# Redesigning a nanobody against a plasmid stabilization protein

A lysine at the end of a strand is the busiest spot on this target's surface. Three residues of the starting binder reach it: two are acidic, which suits its positive charge, and the third is a phenylalanine lying against it. Nearby, a helix offers a greasier patch built around another phenylalanine.

The target is a plasmid stabilization protein from Flavobacteriaceae, and the sequence used may be one domain of it. The binder is a nanobody, a single antibody domain that makes contact mainly through three loops, CDR1, CDR2 and CDR3. No binding was measured here: every structure and every effect is predicted.

Target sequence: MEVVWGKKAENSYFKELERINNYHSQKEVENFKKLVDQIIYNLKTSVLEGKVSQKTKFNSFVISKQTTLYFDVNKEKSRLELLLFWQNKEDPSKLIEFLKEFE

Starting binder sequence: QVQLQESGGGLVQPGGSLRLSCAASGSTSGIFMMGWYRQAPGKQRELVAAITDDGITLYADSVKGRFTISRDNAKNTVYLQMNSLKPEDTAVYYCTATDDYSFEQYWGQGTQVTVSS

Modelled complex:
Amino acid sequence: MEVVWGKKAENSYFKELERINNYHSQKEVENFKKLVDQIIYNLKTSVLEGKVSQKTKFNSFVISKQTTLYFDVNKEKSRLELLLFWQNKEDPSKLIEFLKEFE
Amino acid sequence: QVQLQESGGGLVQPGGSLRLSCAASGSTSGIFMMGWYRQAPGKQRELVAAITDDGITLYADSVKGRFTISRDNAKNTVYLQMNSLKPEDTAVYYCTATDDYSFEQYWGQGTQVTVSS
Repeated sequence: MEVVWGKKAENSYFKELERINNYHSQKEVENFKKLVDQIIYNLKTSVLEGKVSQKTKFNSFVISKQTTLYFDVNKEKSRLELLLFWQNKEDPSKLIEFLKEFE
Repeated sequence: QVQLQESGGGLVQPGGSLRLSCAASGSTSGIFMMGWYRQAPGKQRELVAAITDDGITLYADSVKGRFTISRDNAKNTVYLQMNSLKPEDTAVYYCTATDDYSFEQYWGQGTQVTVSS
């Protein structure tokens, strides 16, 4: 299964790396990268369902207390589409707004 | 700095049940995610189930409806109830835990589950 990074997913991922670096260190940034890589690998190889968000129609995977990955599985094209690395403390109405573009 | 000890594996007949346990010790206050992976002979290690400290669960499609993950935060212990076991579930099952501050992932030594007539 191919992994495709949406633009919002890329931008939100880099923002999360910046946040971790600002409050922690480069070691925690590297550990977070490894954790995300493992999660993506498990999603693309195991066809994990994740949780369907009550606020959106997309799948989600809670990465940490601060971060949830939103994604979609396109079975016809054999693709795992990464949509957004969401900050869990942010206003939930912004999450719905961000994800409307993918409906 | 986190040690994981699995228990509850063994030999069981098809259709049977087993309950795995995994206790975490050491520097456990930052552990957010606990879960189970498995590795069958000749296959790559795969995620089976995971659970957050506030009870959000995730399951592989192959075990959904048959396996249930649960967690006792006071004991730093995660459980995997495995029902309706199939020969395809035969594997070494590894407990995992992920720290929310360091994002390090810790692994147990594994426990063998064998489903055979």

Residues are numbered sequentially along each chain. The lysine is target Lys65, met by binder Phe32, Asp53 and Asp100. The greasy helix patch includes target Ile20, Phe32 and Leu35, and binder Phe103 from CDR3 sits on it. Between the two, binder CDR2 lies over target Leu48, Gly50 and Phe61.

Each trial applies one or more mutations to the incumbent, the best design so far. A variant predicted to be better becomes the new incumbent; otherwise the incumbent stays.

## Trial 1: positions 101, 102 and 103

Three neighbors in CDR3 change together: leucine in place of Tyr101, asparagine in place of Ser102 and proline in place of Phe103. Predicted affinity is much lower, and the starting design remains the incumbent.

In the incumbent, binder Tyr101 lies against target His24, the backbone of Ser102 hydrogen-bonds to target Asn31, and Phe103 covers target Ile20, Glu28, Asn31, Phe32 and Leu35. The variant gets no trustworthy placement on the target, so its new contacts can't be read. Proline is smaller than phenylalanine and has no aromatic ring, which probably hurts on the helix patch, but the three mutations can't be separated.

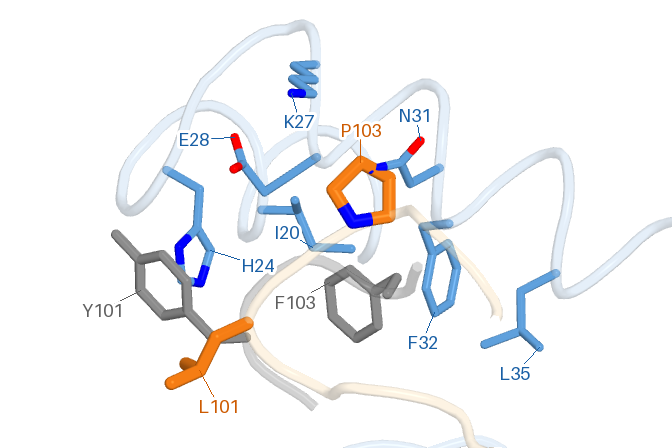
Proline in place of Phe103 and leucine in place of Tyr101, laid onto the earlier design's pose near target His24, Phe32 and Leu35, with old side chains gray, new ones orange and target residues blue. These views use one predicted model apiece and draw its polar contacts as dashes; a bond that most other predictions lack is treated as absent in the text.

## Trial 2: positions 53, 57 and 103

The next set puts glutamate in place of Asp53, leucine in place of Thr57 and glycine in place of Phe103. Together they are predicted to weaken binding severely. The incumbent is unchanged.

Binder Asp53, in CDR2, forms a salt bridge with target Lys65, and glutamate keeps that negative charge on a longer side chain. Thr57 has no steady contact with the target. Glycine removes the whole side chain that covered the helix patch, which is the likeliest source of trouble, though this trial alone can't prove it. Again the model finds no reliable pose.

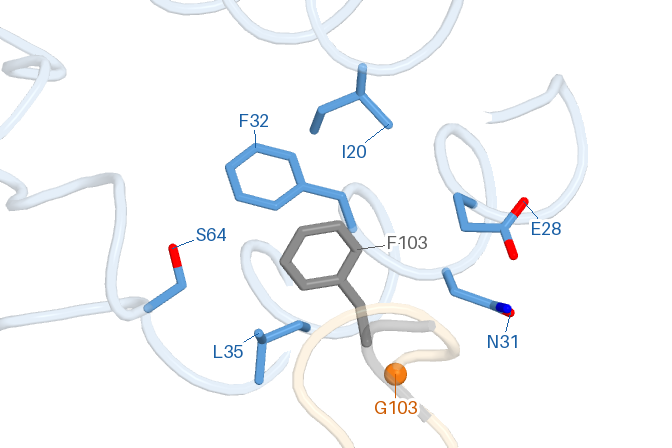
Glycine in place of Phe103, near target Ile20, Asn31, Phe32 and Leu35.

## Trial 3: positions 32, 58 and 102

Here threonine goes in place of Phe32, isoleucine in place of Leu58 and valine in place of Ser102. The combination is predicted to be strongly deleterious, so the starting design carries on.

Binder Phe32, in CDR1, rests on target Val62, Ser64 and Lys65. Leu58, in CDR2, packs against target Leu48, Gly50 and Phe61, and Ser102 offers its backbone to target Asn31. The variant isn't placed with confidence. Threonine is smaller and more polar than phenylalanine, so lost packing at position 32 may contribute, but the blame can't be assigned.

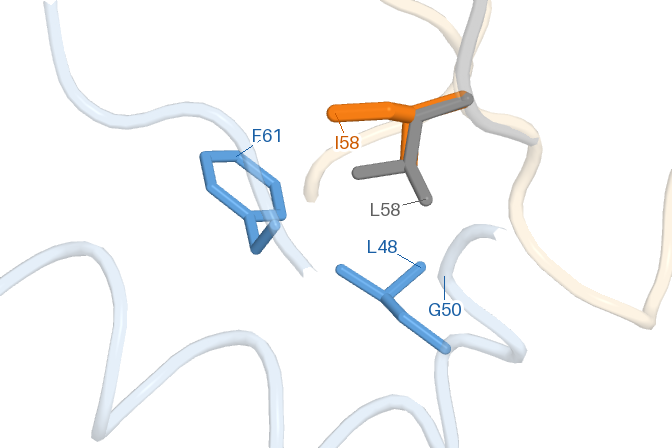
Isoleucine in place of Leu58, laid onto the earlier design's pose near target Leu48, Gly50 and Phe61.

## Trial 4: positions 33, 56 and 58

This trial places arginine in place of Met33, asparagine in place of Ile56 and tyrosine in place of Leu58. The trio is predicted to strengthen binding, and the variant becomes the new incumbent.

Met33, in CDR1, had only slight contact with target Phe61 and Val62. Arg33 packs on Phe61 and hydrogen-bonds to the backbone of target Val62 and Ile63. In CDR2, Ile56 made little of target Lys51 and Val62, whereas Asn56 hydrogen-bonds to Lys51. Tyr58 keeps all of leucine's packing and adds a hydrogen bond to the backbone of Val62. The new polar side chains probably help by bonding to the target where the old ones could not, but how much each contributes is unknown.

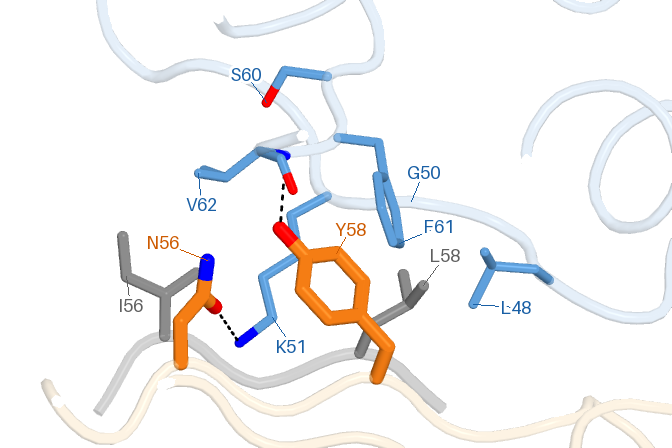
Tyrosine in place of Leu58 and asparagine in place of Ile56, near target Gly50, Lys51, Phe61 and Val62.

## Trial 5: positions 33, 98 and 102

Glutamine in place of Arg33, methionine in place of Thr98 and tyrosine in place of Ser102 make up this set. Predicted affinity falls sharply; the design from trial 4 stays.

Arg33 had its packing on target Phe61 and its backbone hydrogen bonds to lose. Thr98, at the start of CDR3, packs on target Leu35, and Ser102 holds target Asn31 through its backbone. No confident arrangement emerges for the variant. Methionine and tyrosine are both larger than the residues they replace, so crowding is possible, but the trial doesn't show which mutation matters.

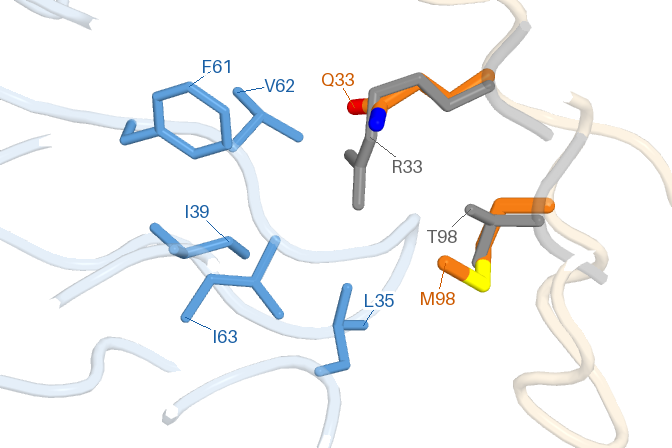
Glutamine in place of Arg33 and methionine in place of Thr98, near target Leu35, Phe61, Val62 and Ile63.

## Trial 6: positions 56, 101 and 104

Now serine stands in place of Asn56, glutamate in place of Tyr101 and glutamine in place of Glu104. This set is predicted to diminish binding by a wide margin, and the incumbent holds.

Asn56 hydrogen-bonds to target Lys51. The two CDR3 residues do less in this incumbent: Tyr101 only grazes target His24 and Glu28, and Glu104 only grazes Lys27 and Asn31. The variant has no dependable pose. Glutamate at 101 would bring a negative charge toward target Glu28, a plausible but unproven cause.

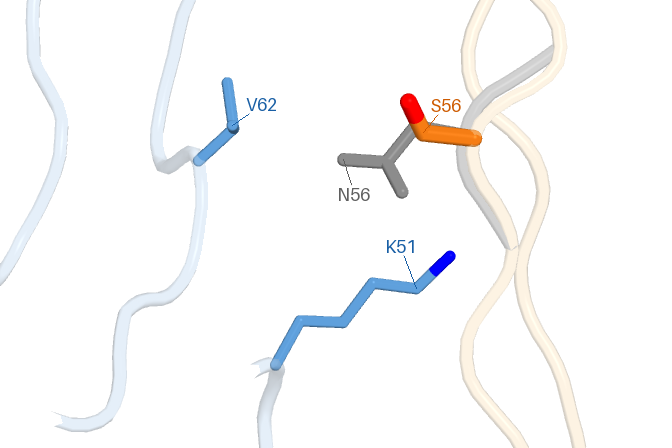
Serine in place of Asn56, laid onto the earlier design's pose near target Lys51 and Val62.

## Trial 7: position 32

A single mutation this time: alanine in place of Phe32. Predicted affinity is far lower, and the incumbent is kept.

Binder Phe32 packs on target Val62, Ser64 and Lys65. With alanine there, the model no longer settles on a convincing complex. As nothing else changed, the loss belongs to this position, and the likely reason is size: alanine is too small to fill the space the ring occupied.

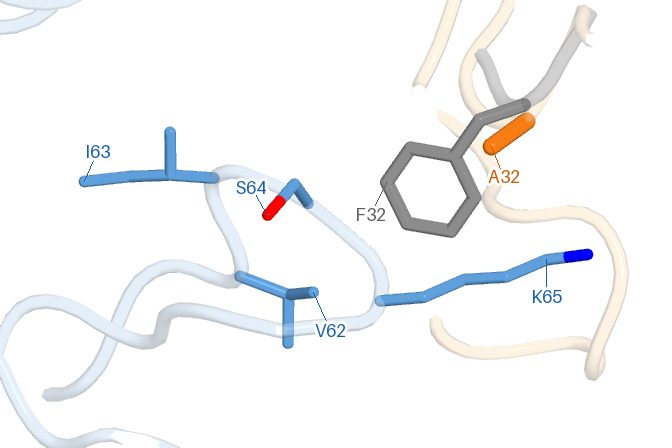
Alanine in place of Phe32, near target Val62, Ile63, Ser64 and Lys65.

## Trial 8: position 105

Glutamate in place of Gln105 is predicted to be beneficial, and it joins the incumbent.

Gln105 lies near the end of CDR3, where it hydrogen-bonds to target Gln38. Glu105 loses that bond and gains no steady contact in return. The contacts therefore don't explain the improvement. The mutation was made alone, so the credit is its own even though the reason is unclear.

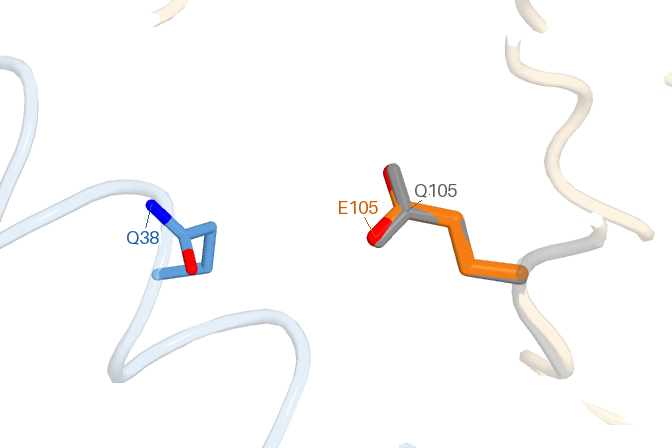
Glutamate in place of Gln105, near target Gln38.

## Trial 9: positions 58, 101 and 103

This set has alanine in place of Tyr58, asparagine in place of Tyr101 and leucine in place of Phe103. Binding is predicted to weaken drastically, leaving the incumbent as it was.

Tyr58 packs on target Leu48, Gly50 and Phe61 and hydrogen-bonds to the backbone of Val62. Tyr101 touches target His24 and Glu28 only lightly, while Phe103 covers the helix patch. The variant can't be placed reliably. All three positions lose an aromatic ring at once, which may well be the problem, but the shares can't be told apart.

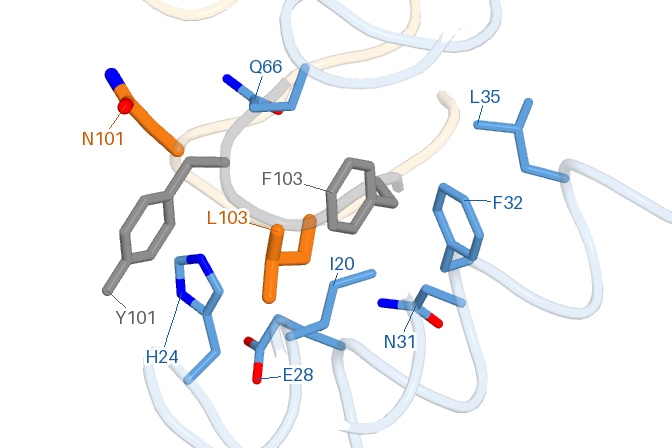
Leucine in place of Phe103 and asparagine in place of Tyr101, laid onto the earlier design's pose near target Ile20, His24, Phe32 and Leu35.

## Trial 10: position 98

Tyrosine in place of Thr98 is predicted to be highly deleterious. The incumbent stays.

Thr98 packs on target Leu35. Tyr98 still does, and it also reaches target Ser64, so at this position alone contact increases. Elsewhere it drops: binder Tyr58 no longer packs on target Gly50, and binder Asp100 loses a hydrogen bond to target Gln66. Tyrosine is much bulkier than threonine and may push its neighbors out of place, though these modest losses hardly account for so large an effect.

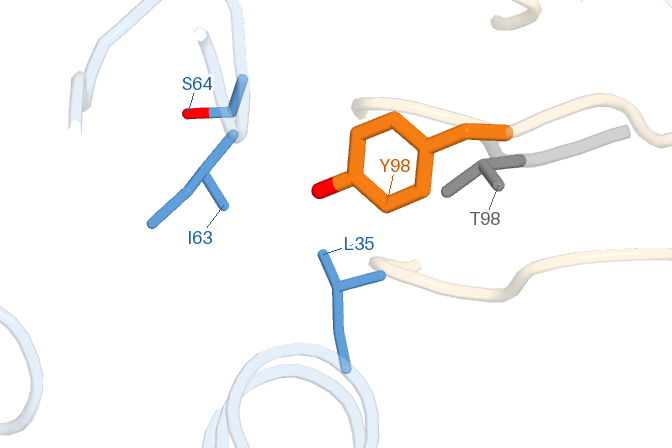
Tyrosine in place of Thr98, near target Leu35, Ile63 and Ser64.

## Trial 11: positions 30, 32 and 52

The mutations are serine in place of Gly30, leucine in place of Phe32 and valine in place of Thr52. Together they are predicted to boost binding, and the variant is the new incumbent.

Position 30, in CDR1, has no steady contact before or after. Leu32 still packs on target Ser64 and Lys65 but gives up Val62. In CDR2, Thr52 had no steady contact in the previous incumbent, and Val52 now packs on Val62. The hydrogen bond from binder Asp100 to target Gln66 is lost. A greasy valine suits a greasy neighbor, which may help, but the gain belongs to the set.

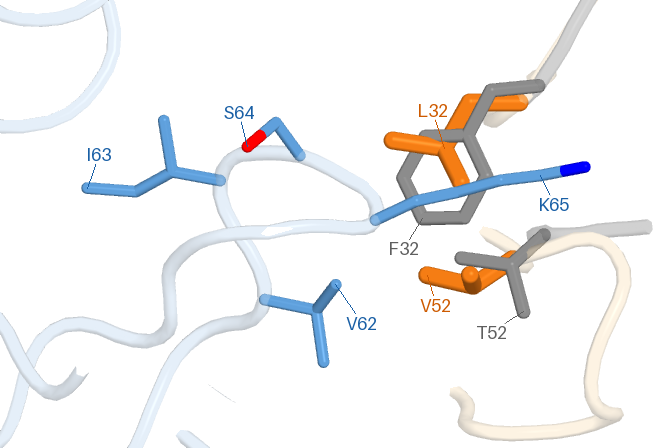
Leucine in place of Phe32 and valine in place of Thr52, near target Val62, Ser64 and Lys65.

## Trial 12: positions 32, 58 and 103

Isoleucine in place of Leu32, leucine in place of Tyr58 and tyrosine in place of Phe103 are tried together. The net effect is predicted to be neutral, so the incumbent isn't replaced.

Ile32 packs on target Val62 as well as Ser64 and Lys65. Leu58 leaves Gly50, Phe61 and the Val62 backbone for target Leu43, Ser46 and Leu48. Tyr103 keeps all five of phenylalanine's neighbors on the helix. Farther off, binder Asn56 gains a hydrogen bond to the backbone of target Lys51, while binder Asp53 loses its salt bridge with Lys65. Gains and losses seem roughly to cancel.

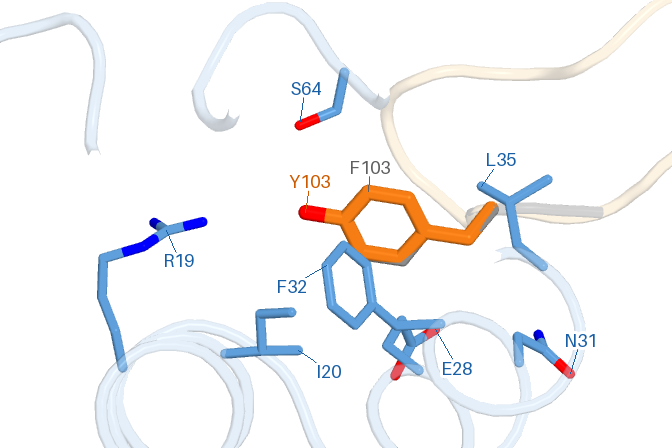
Tyrosine in place of Phe103, near target Ile20, Glu28, Asn31, Phe32 and Leu35.

## Trial 13: position 103

Lysine in place of Phe103, made alone, is predicted to cut affinity heavily. The incumbent remains.

The phenylalanine lies against target Ile20, Glu28, Asn31, Phe32 and Leu35. With lysine, no credible pose is found. One of those neighbors, Glu28, carries a negative charge that lysine might have matched, but a charged, flexible chain is probably a poor substitute for a ring against Ile20, Phe32 and Leu35.

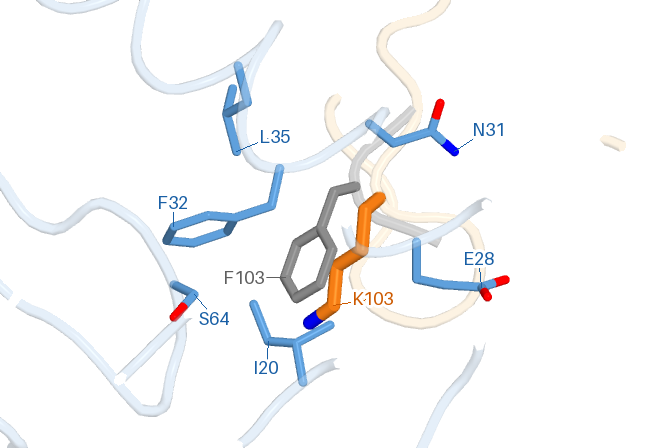
Lysine in place of Phe103, laid onto the earlier design's pose near target Ile20, Glu28, Phe32 and Leu35.

## Trial 14: position 103

The opposite charge comes next, with glutamate in place of Phe103. It too is predicted to weaken binding greatly, and the incumbent is untouched.

The contacts at stake are the same five on the helix patch, and again the complex isn't modelled with confidence. Glutamate gives up the greasy ring and also brings a negative charge close to target Glu28, so repulsion probably adds to the cost.

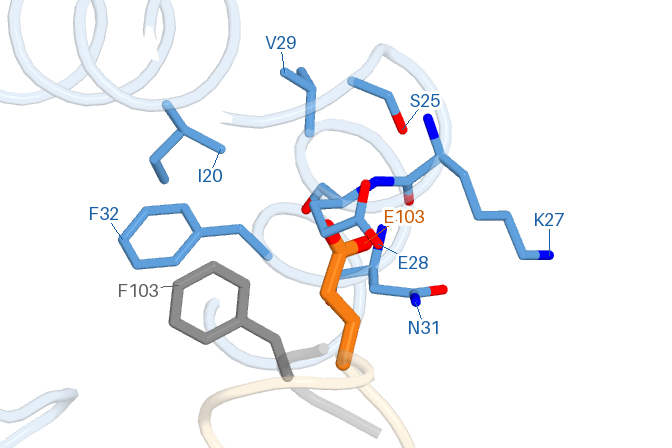
Glutamate in place of Phe103, laid onto the earlier design's pose near target Ile20, Glu28, Asn31 and Phe32.

## Trial 15: positions 33, 58 and 98

Three mutations arrive together: glutamine in place of Arg33, phenylalanine in place of Tyr58 and valine in place of Thr98. A large drop in affinity is predicted, and the incumbent goes on.

Arg33 and Tyr58 both pack on target Phe61 and hydrogen-bond to the strand backbone near it, while Thr98 packs on target Leu35. The variant's position on the target is uncertain. Phenylalanine lacks tyrosine's hydroxyl, so it can't make the side-chain hydrogen bond to the Val62 backbone. That may be part of the loss, but the trial doesn't isolate it.

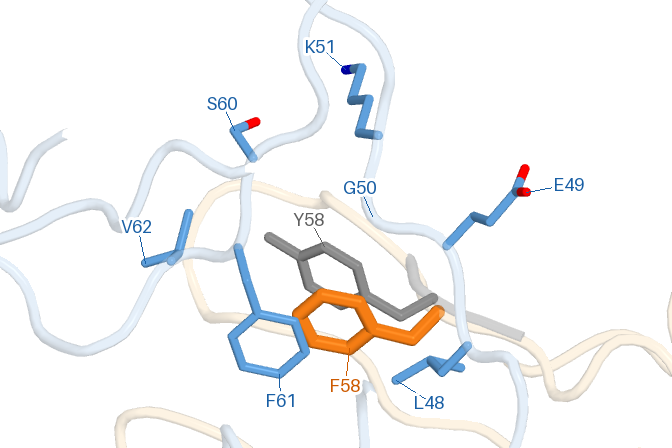
Phenylalanine in place of Tyr58, laid onto the earlier design's pose near target Gly50, Phe61 and Val62.

## Trial 16: position 58

Asparagine in place of Tyr58, on its own, is predicted to be deleterious, though less so than the severe failures above. The incumbent keeps its place.

Tyr58 packs on target Gly50 and Phe61 and hydrogen-bonds to the backbone of Val62. Asn58 still touches Phe61 but bonds to the backbone of target Glu49 instead, and the Gly50 packing is gone. One hydrogen bond replaces another, so the smaller side chain's reduced packing is the likelier reason.

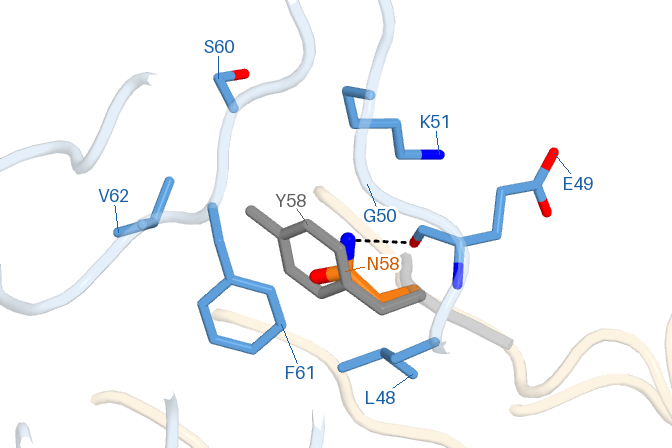
Asparagine in place of Tyr58, near target Glu49, Gly50, Phe61 and Val62.

## Trial 17: positions 100, 101 and 102

A run of CDR3 changes: glutamine in place of Asp100, leucine in place of Tyr101 and glycine in place of Ser102. Predicted affinity is much lower, and the incumbent survives.

Asp100 packs on target Ser64 and Lys65 and hydrogen-bonds to the backbone of Lys65. Tyr101 packs on target His24, and the backbone of Ser102 bonds to Asn31. The variant yields no secure pose. Glutamine is neutral, so the attraction between Asp100 and the positive Lys65 would be lost, which may contribute alongside the other two changes.

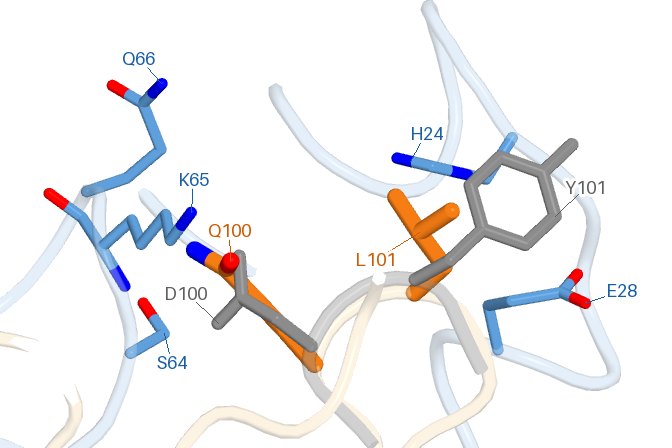
Glutamine in place of Asp100 and leucine in place of Tyr101, laid onto the earlier design's pose near target His24, Ser64 and Lys65.

## Trial 18: position 103

With methionine in place of Phe103, binding is predicted to weaken, plainly but not drastically. The incumbent stays.

Methionine is greasy and fairly large, and it still packs on target Asn31 and Phe32. Contact with target Ile20, Glu28 and Leu35 is lost, and nearby binder Tyr101 comes away from His24. A flexible chain probably covers this patch less fully than a flat ring.

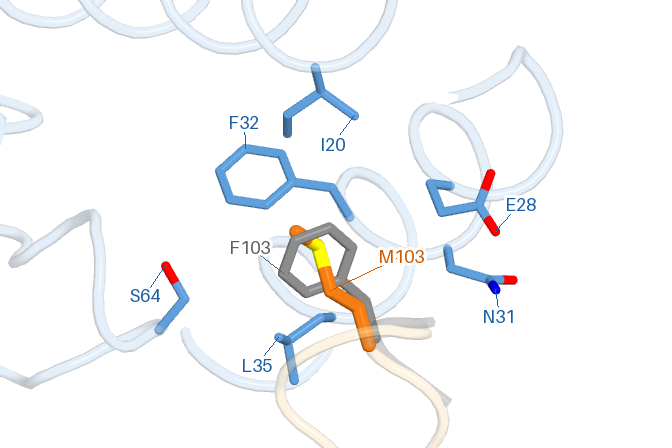
Methionine in place of Phe103, near target Ile20, Asn31, Phe32 and Leu35.

## Trial 19: position 33

Methionine in place of Arg33 is predicted to be neutral, and the incumbent is retained.

Both side chains pack on target Phe61. Methionine can't replace arginine's hydrogen bonds to the backbone of Val62 and Ile63, yet little changes overall. Its greasy contact with Phe61 may make up for them.

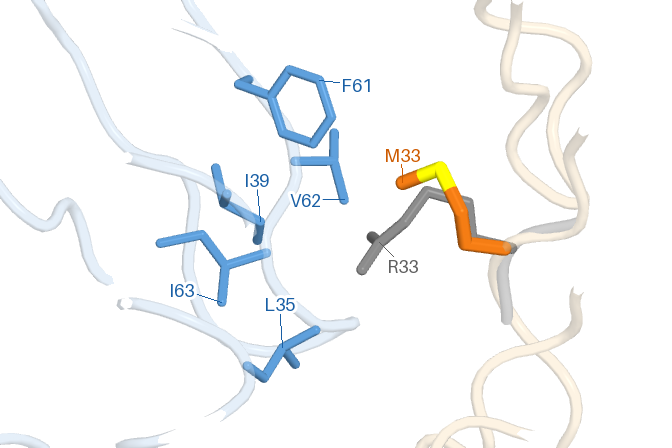
Methionine in place of Arg33, near target Phe61, Val62 and Ile63.

## The best design

The overall best is the variant from trial 11, which also carries the mutations adopted in trials 4 and 8. Its predicted affinity is far higher than the starting design's, and its interface is modelled with confidence.

Final binder sequence: QVQLQESGGGLVQPGGSLRLSCAASGSTSSILRMGWYRQAPGKQRELVAAIVDDGNTYYADSVKGRFTISRDNAKNTVYLQMNSLKPEDTAVYYCTATDDYSFEEYWGQGTQVTVSS

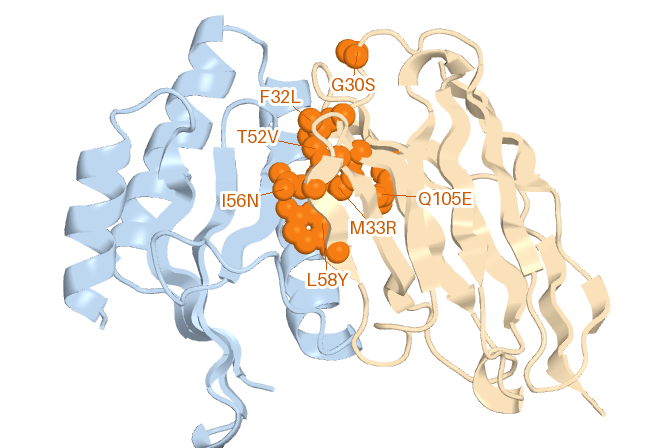
The whole final complex, with the target pale blue, the binder pale orange and the side chains that differ from the start shown as orange spheres.

## What this target wants from a binder

The predictions favor a large aromatic side chain at binder position 103, over the helix patch of target Ile20, Phe32 and Leu35. Lysine and glutamate each fail badly there alone, and methionine falls short. Tyrosine looks tolerable, though it was tried only alongside other changes.

Position 32 needs greasy bulk against target Ser64 and Lys65. Alanine is too small. Leucine and isoleucine both appear in sets that hold up, so a ring isn't essential. Valine at 52 may add useful packing on Val62, but it was never tested alone.

At position 58, tyrosine is favored over asparagine: it packs on Gly50 and Phe61 and bonds to the strand backbone. Leucine may be workable in the right company. Position 33 accepts arginine or methionine, both of which pack on Phe61. Asparagine at 56 offers a hydrogen bond to Lys51, though its own value is unproven.

At position 98, tyrosine should be avoided. Threonine is the safe choice, since methionine and valine appeared only in failing sets. Glutamate at 105 is favored for reasons the contacts don't reveal.

Keeping acidic residues at 53 and 100 near the positive Lys65 makes chemical sense, and so does leaving Tyr101 and Ser102 alone. Changes at these four positions came only in groups that failed, so their individual importance remains open.